Self-study: a minibinder for a tetratricopeptide repeat protein

The target is a tetratricopeptide repeat protein from Streptomyces rubiginosohelvolus.

Target sequence: NLANALDNLGEHEQARRLHMDTLERHRLILGPDHPDTLTSANNLATALANLRQFRAAEQILGDARARSRRVLGENHPDTQRLTENLAQVLTALGRPFEAHRLRAPGGKKGQRRKRR

Starting binder, the first template: SSDDFDIDALSDEEKAEALAKFNVTPESLKENLDFMRRDLIESPDAPEAREDFKGFMREYAKGNLSEEGRAVAKLFLVLFAALSPEDRAAILA

Predicted complex (target, then binder):
């Protein structure tokens, strides 16, 4: 019923605020590229997606993924997790071609295709 | 080749189904087409991206994709068909 729906939205909004605060602290104390900071960004993006704020989630995940690729590399599990979450948000936004390119092996920034 | 990209292969109903399956609305259609142009034509990495795209569509034409891959390929055919003739030619070159 309506009351349950309002409680769920309140829980998601509370989660968004908590993850935002955590991300701000991690950026200050650990730096924007630290793996724990990137995890906090992912958690915030999940909360934003639960609130249907997909454009905001996309911005957070895009930045976090770019940093993770630079620091941890494309094949790192954390980078792959951010990539999959970003692709899911893009699909929710109705941008499946972009989501597919993100998941494809040749879609990685900095990847050079060499002669085989 | 034109055989890899038969833009007339899907019925209007199949095109609508493909768009709906992937949440492509009239508004997001424009976003998808703009991204395709940037990725496959304008980007410094466009030549590699075009070869990857053509390779994927070639596998579709051969019947070599999973059920999920075929669904994605059908959507890409719809998007490709919605590009201008000039953009389609640029991608196939």

Every structure and every binding effect described here is a computational prediction, not a measurement.

Problem: The edit is D39→P, in the middle of the binder's helix 2. In the template, D39 packs against the target's R101 and forms a salt bridge with it. How does proline fare here?

Solution: The design is predicted to weaken binding greatly, so the template is kept. The model finds no reliable placement for P39, and no new contacts can be read. A likely reason is that proline removes the negative charge that pairs with R101 and also fits poorly inside a helix.

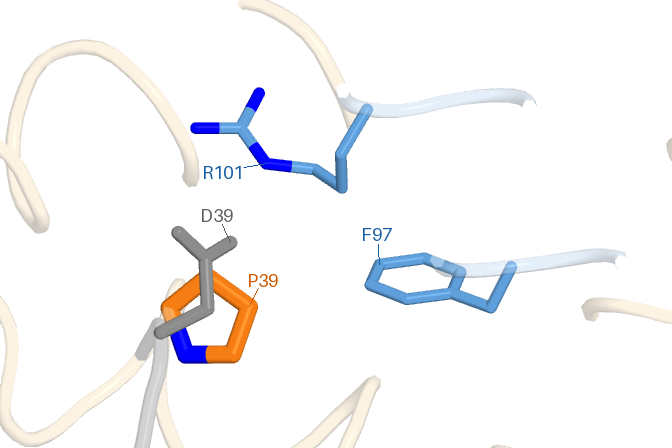
Close-up of D39→P, with the old side chain in gray, the new one in orange and the target's F97 and R101 in blue. Each close-up shows one of several predicted models, with close polar atoms joined by dashes; only those that persist from model to model count as bonds in the text.

Problem: The edit is F22→N, in helix 1 of the binder. F22 lies against the target's P96. What follows when this large aromatic residue becomes a small polar one?

Solution: This design is predicted to strengthen binding, and it becomes the new template. N22 still packs against P96, while the neighboring N23 gains a side-chain hydrogen bond to the backbone of the target's T91. That added bond may account for part of the gain.

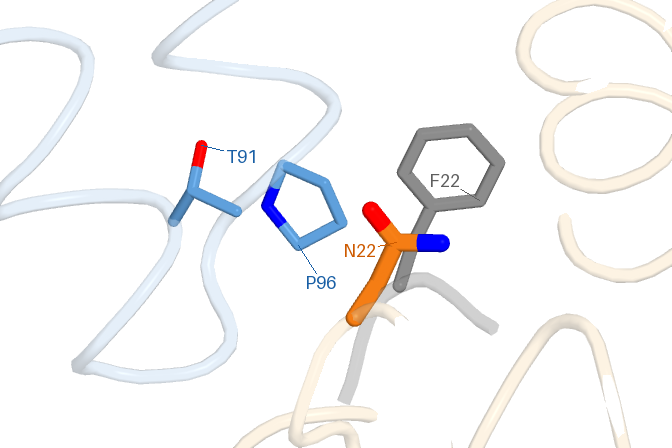
Close-up of F22→N with the target's T91 and P96.

Problem: The edits are N23→H/V24→I, side by side in the loop between helices 1 and 2. N23 hydrogen-bonds to the backbone of the target's T91, and V24 packs against P96. Can the loop take both changes?

Solution: Binding is predicted to weaken greatly, and the template does not change. I24 still packs against P96, but H23 loses the bond to T91 and only grazes G94. The lost hydrogen bond may contribute, though the two edits cannot be separated.

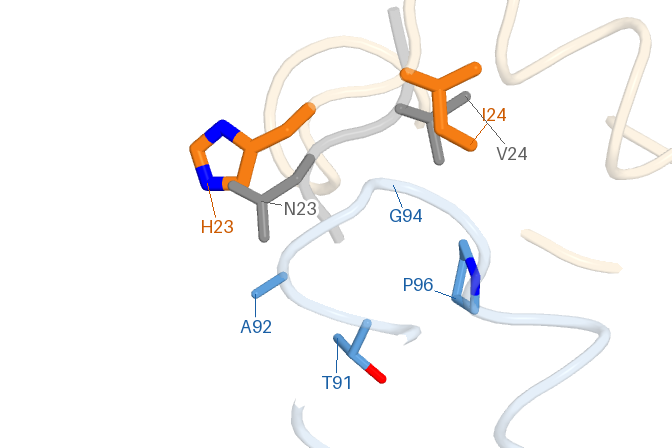
Close-up of N23→H/V24→I with the target's T91, A92, G94 and P96.

Problem: The edits are M36→Q/F76→K. M36, in helix 2, packs against the target's F97; F76, in helix 4, packs against F97 and H100. What do two polar replacements do here?

Solution: The design is predicted to weaken binding by a wide margin, leaving the template in place. Neither new side chain has a dependable modelled position. Polar and charged groups probably make poorer partners for F97 than the greasy originals, but this pair does not show which edit matters more.

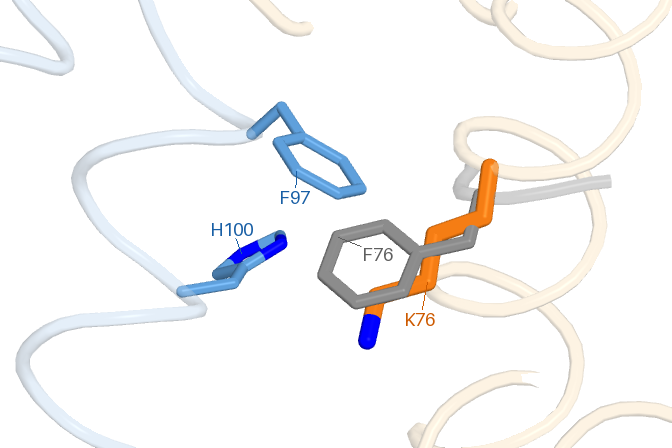
Close-up of F76→K with the target's F97 and H100.

Problem: The edits are S28→T/F35→R, both in helix 2. S28 hydrogen-bonds to the backbone of the target's G94 and packs against that residue. F35 packs against F97, E98 and R101. Does the new pair hold the site?

Solution: It is predicted to weaken binding severely, so the earlier template carries on. The model gives no trustworthy placement of T28 or R35. Arginine would put a positive charge where the target already has R101, which probably hurts, but the share due to S28→T is unknown.

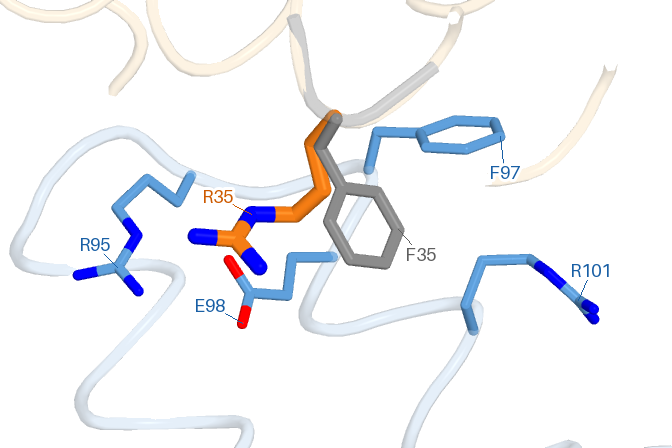
Close-up of F35→R, laid onto the earlier design's pose, with the target's R95, F97, E98 and R101.

Problem: The edits are N23→Q/V24→L, again in the loop between helices 1 and 2. N23 bonds to the backbone of the target's T91, and V24 packs against P96. Do these close relatives of the old residues serve as well?

Solution: No: binding is predicted to weaken greatly, and the template stands. L24 keeps P96, but Q23 has no lasting contact with the target. Contacts also vanish in helix 2, where S28 loses its bond to G94, E31 its packing on R95, and D39 its packing on R101. The longer side chains may disturb the fit, with the blame undivided between them.

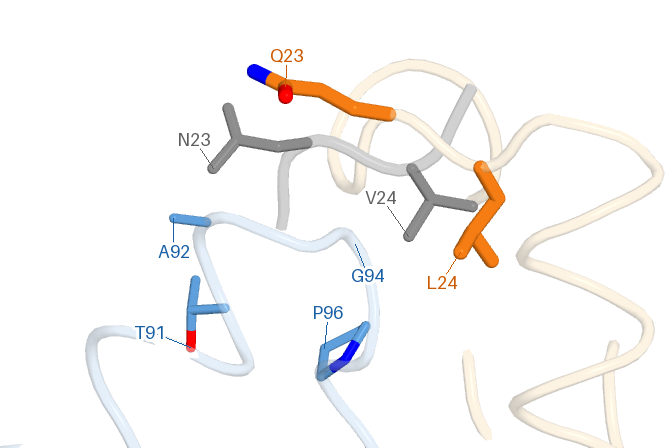
Close-up of N23→Q/V24→L with the target's T91, A92, G94 and P96.

Problem: The edit is M36→Q alone, in helix 2, where M36 packs against the target's F97. The two side chains are similar in length but not in polarity. Does that difference matter?

Solution: This single edit is predicted to weaken binding greatly, and the template is retained. Q36 has no reliable modelled position. Glutamine's polar end is probably a poor match for the aromatic F97. The result also shows that M36→Q is harmful without F76→K beside it.

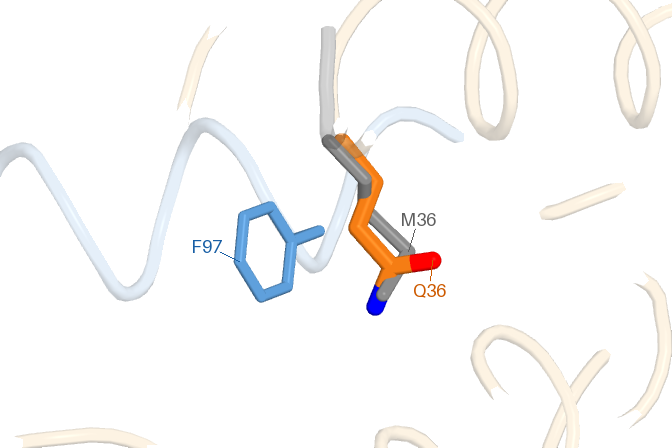
Close-up of M36→Q, laid onto the earlier design's pose, with the target's F97.

Problem: The edit is F53→Q, in helix 3. F53 packs against the target's F97. Does a polar residue cost as much at this position?

Solution: The design is predicted to leave binding about unchanged, and the template is not replaced. Q53 still packs against F97 and gains a hydrogen bond to H100, while L75 and L79 newly reach F97. Against this, N32 loses R95 and F76 loses H100. Gains and losses may roughly cancel.

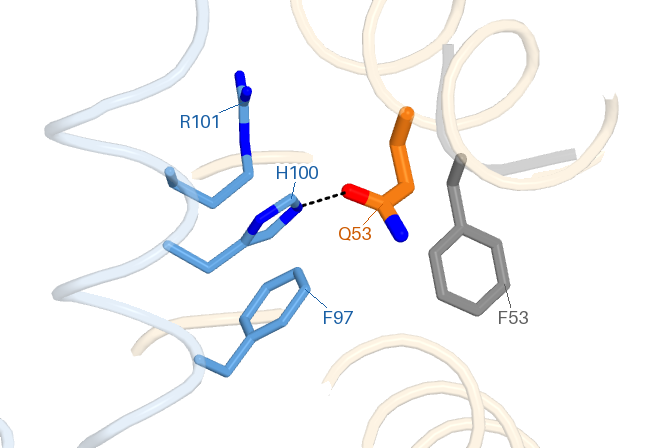
Close-up of F53→Q with the target's F97, H100 and R101.

Problem: The edit is F76→A, in helix 4. F76 packs against the target's F97 and H100. What happens when most of this side chain is removed?

Solution: Binding is predicted to strengthen, and this design becomes the template. A76 keeps F97 but gives up H100. Elsewhere, D52 forms a salt bridge with R101 and V72 packs against P96, while N23, V24 and S28 lose their contacts with T91, P96 and the backbone of G94. The smaller residue may let the surfaces settle into a better overall fit.

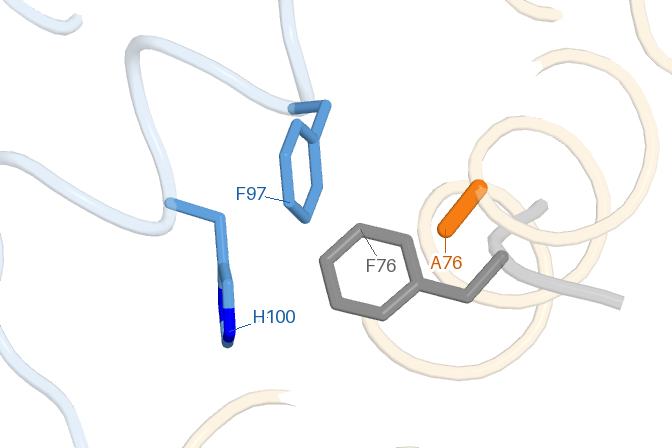
Close-up of F76→A with the target's F97 and H100.

Problem: The edits are F35→W/F56→H. F35, in helix 2, packs against the target's F97, E98 and R101; F56, in helix 3, packs against H100. Both replacements are still aromatic. Is that enough?

Solution: It is not, as the design is predicted to weaken binding greatly and the template remains. The model places neither W35 nor H56 with confidence. Tryptophan is larger than phenylalanine and histidine more polar, so either could spoil the fit, and the test does not say which does.

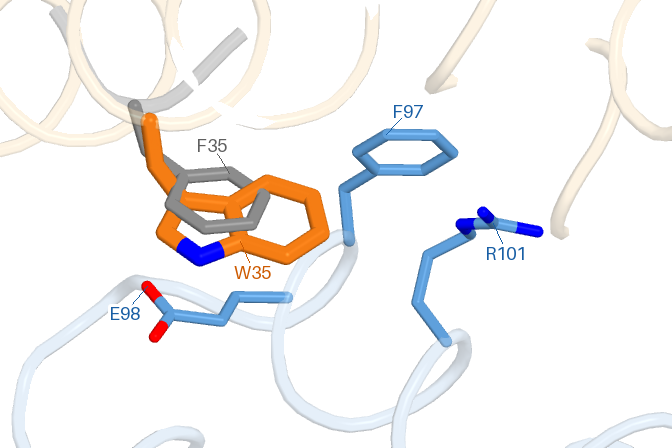
Close-up of F35→W with the target's F97, E98 and R101.

Problem: The edit is A49→S, in helix 3. A49 makes only slight contact with the target's R101. Does a small polar group add anything?

Solution: Predicted binding stays about the same, so the template is unchanged. S49 does form a hydrogen bond to R101. One such bond, on a residue already engaged by binder acids, may simply add little.

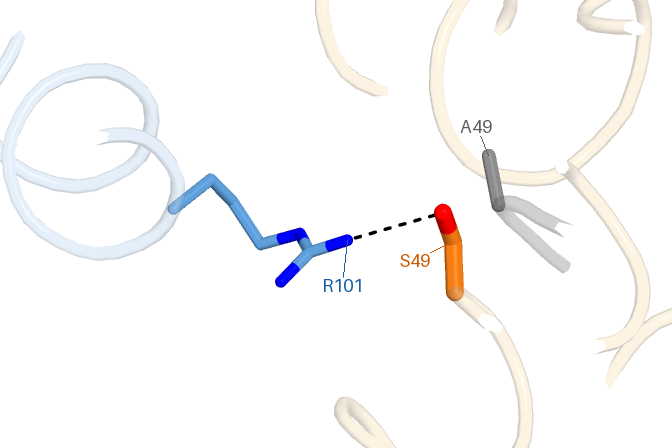
Close-up of A49→S with the target's R101.

Problem: The edits are E31→L/F56→M. E31, in helix 2, forms a salt bridge with the target's R55 and packs against R95. F56, in helix 3, packs against H100. Can greasy, flexible side chains stand in for them?

Solution: The design is predicted to weaken binding greatly, and the template persists. L31 still packs against R95 but has no charge to offer R55, and M56 has little hold on H100. The whole pose shifts, with contacts from D52, F53 and V72 lost. The missing charge is a likely factor, though F56→M may share the blame.

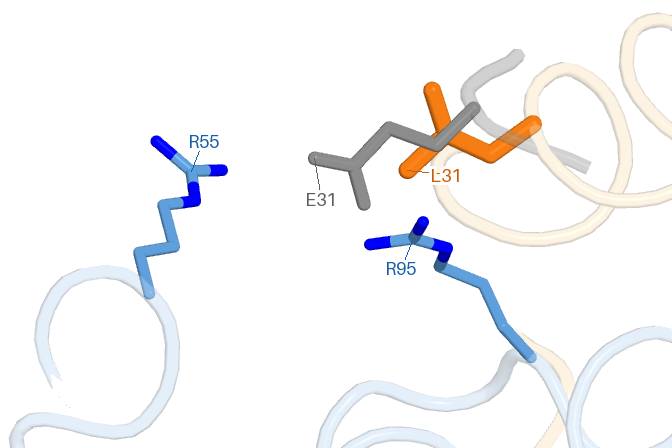
Close-up of E31→L with the target's R55 and R95.

Problem: The edits are E31→Q/A49→V. E31 pairs with the target's R55 and packs against R95, while A49, in helix 3, lightly meets R101. Glutamine keeps nearly the size of glutamate but not its charge. Does shape suffice?

Solution: Binding is again predicted to weaken greatly, and the template holds. Q31 packs against R95 without the salt bridge to R55, and V49 touches R101 no more than alanine did. S28 regains its contacts with G94, but D52 loses R101 and V72 loses P96. Loss of charge at position 31 is a plausible cause, not an isolated one.

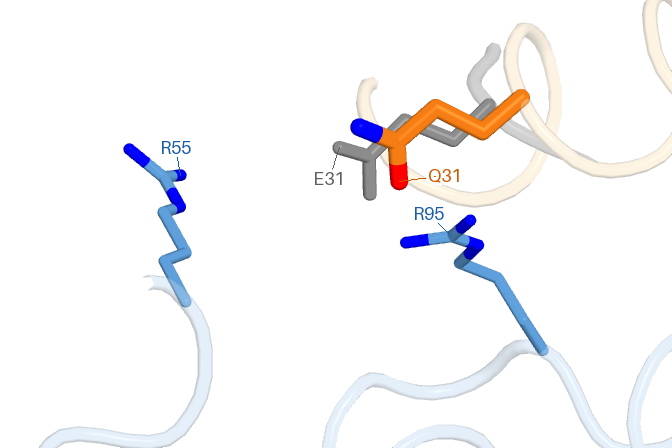
Close-up of E31→Q with the target's R55 and R95.

Problem: The edits are N32→S/L75→V. N32, in helix 2, hydrogen-bonds to the backbone of the target's G94 and packs against R95. L75, in helix 4, packs against P96. What do two smaller side chains do?

Solution: Together they are predicted to strengthen binding, and the design becomes the template. S32 has only faint contact with G94 and R95, but S28 now bonds to the backbone of G94 and packs there. V75 keeps P96, and D52 loses its salt bridge with R101. The trimmed side chains may allow a closer fit, with the credit shared between the edits.

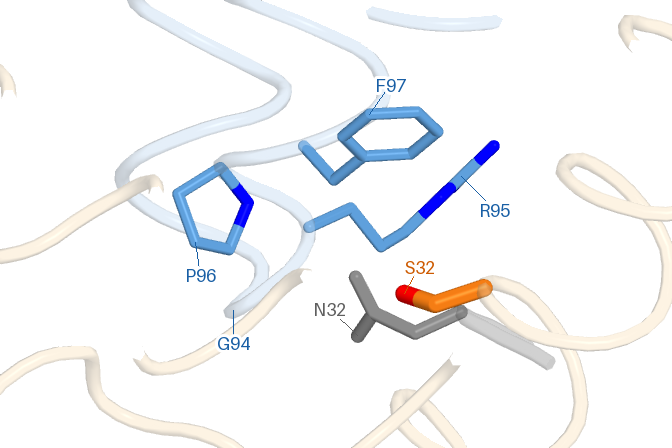
Close-up of N32→S with the target's G94, R95, P96 and F97.

Problem: The edits are F35→K/M36→F, adjacent in helix 2. F35 packs against the target's F97, E98 and R101, and M36 packs against F97. Can an aromatic at 36 make up for losing the one at 35?

Solution: The pair is predicted to weaken binding greatly, so the template is not updated. K35 retains only E98, losing F97 and R101. F36 does pack against F97, and F56 and V72 reach it too, yet E31 loses R95. Lysine's positive charge probably sits badly near R101, although M36→F may also do harm.

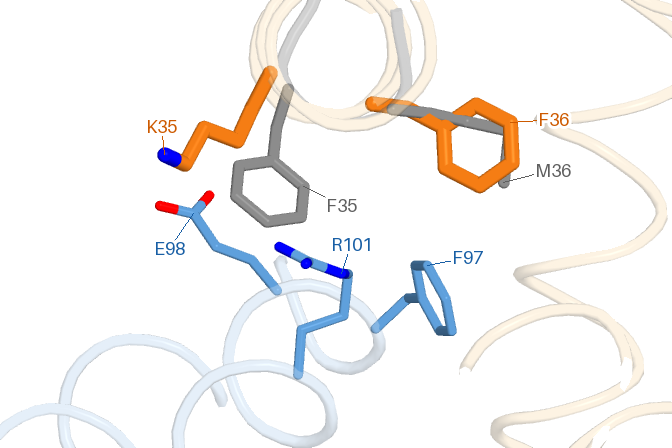
Close-up of F35→K/M36→F with the target's F97, E98 and R101.

Problem: The edits are R38→E/A49→S. R38, in helix 2, has no lasting contact with the target, and A49, in helix 3, only brushes R101. Does reversing a charge beside a new polar group help?

Solution: Binding is predicted to stay about level, and the template is left as it was. E38 still makes no steady contact, S49 hydrogen-bonds to R101, and D52 regains its salt bridge with the same residue. The contacts do not explain why these additions bring no clear gain.

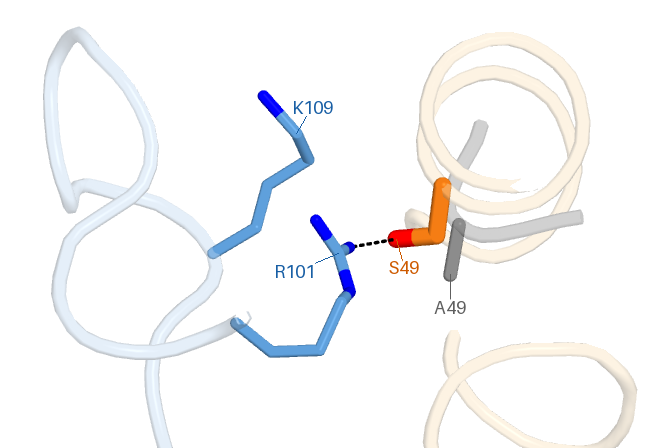
Close-up of A49→S with the target's R101 and K109.

Problem: The edits are D39→Y/F56→S. D39, in helix 2, forms a salt bridge with the target's R101, and F56, in helix 3, packs against H100. Tyrosine can both pack and hydrogen-bond. Is it a fair exchange for the acid?

Solution: The design is predicted to weaken binding greatly, and the template survives. Y39 packs against F97 and R101 and hydrogen-bonds to R101, but it lacks the full negative charge. S56 has no steady contact at all. Either loss could matter, and the test cannot divide them.

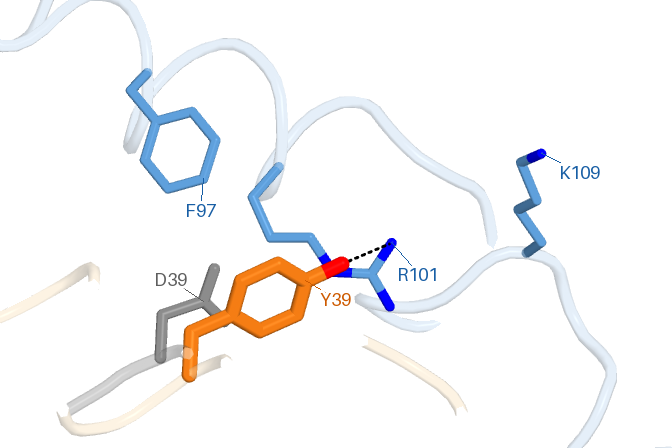
Close-up of D39→Y with the target's F97, R101 and K109.

Problem: The edit is L29→F, in helix 2. L29 has no steady contact with the target. Does a larger aromatic side chain find one?

Solution: It does not, and predicted binding is about the same, so the template keeps its place. F29 also lacks a steady contact, which fits the small effect.

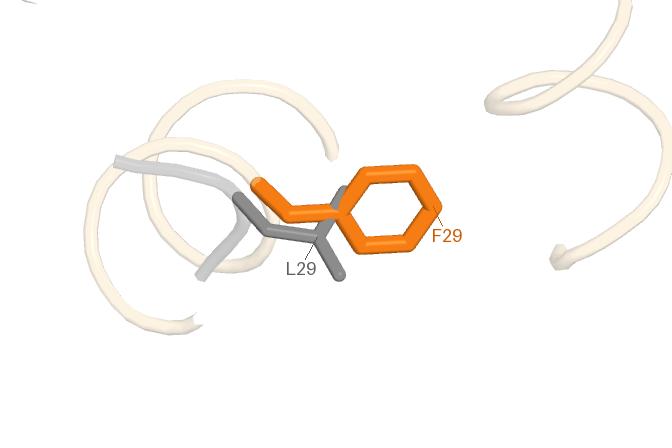
Close-up of L29→F, where no target residue is close enough to be drawn.

The best design overall is therefore the one that carries F22→N, F76→A and N32→S/L75→V. It is predicted to bind far more strongly than the starting design.

Final binder sequence: SSDDFDIDALSDEEKAEALAKNNVTPESLKESLDFMRRDLIESPDAPEAREDFKGFMREYAKGNLSEEGRAVAKVALVLFAALSPEDRAAILA

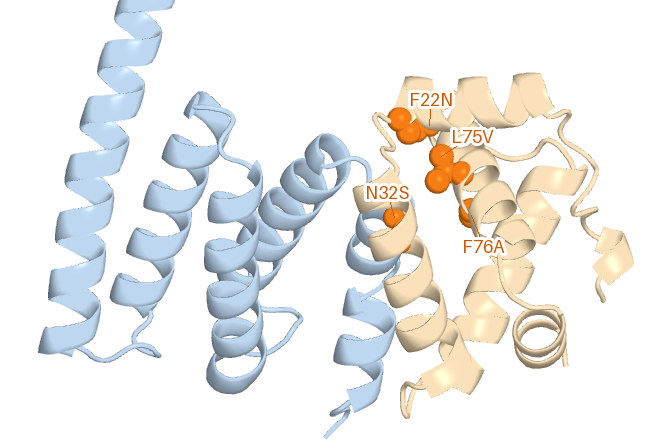
The whole final complex, with the target in pale blue, the binder in pale orange and the side chains that differ from the start as orange spheres.

What does this target want from a binder? The predictions favor a greasy center around the target's F97, flanked by acids that meet its arginines. At the center, M36 should stay nonpolar: glutamine alone is predicted to be very costly. F35 is best left as phenylalanine, since arginine, lysine and tryptophan all accompany large predicted losses, though always alongside another edit. F56 follows the same pattern with histidine, methionine and serine, and its role against H100 is likewise supported only by paired edits. F53 is more tolerant, since glutamine there changes little.

Around that center, charge appears to matter. D39 pairs with R101, and proline there is predicted to be very harmful; tyrosine also does badly, but together with F56→S. E31 pairs with R55 and is best kept acidic, although both neutral replacements were tested with a partner. In the final model, E27 meets R55 as well.

Size needs restraint. Alanine at 76 is predicted to help, asparagine at 22 likewise, and serine at 32 with valine at 75 helps as a pair. In the final model, V72 and V75 cover P96, and S28 bonds to the backbone of G94. The loop residues N23 and V24 are best left alone, because both double edits there do badly, though the cause is unclear: the final model keeps neither residue's contact. Extra polar contacts are no guarantee either, as A49→S gains a bond to R101 without a predicted benefit. The predictions advise against polar or positively charged replacements at the greasy center, loss of the acids facing R55 and R101, and proline within helix 2.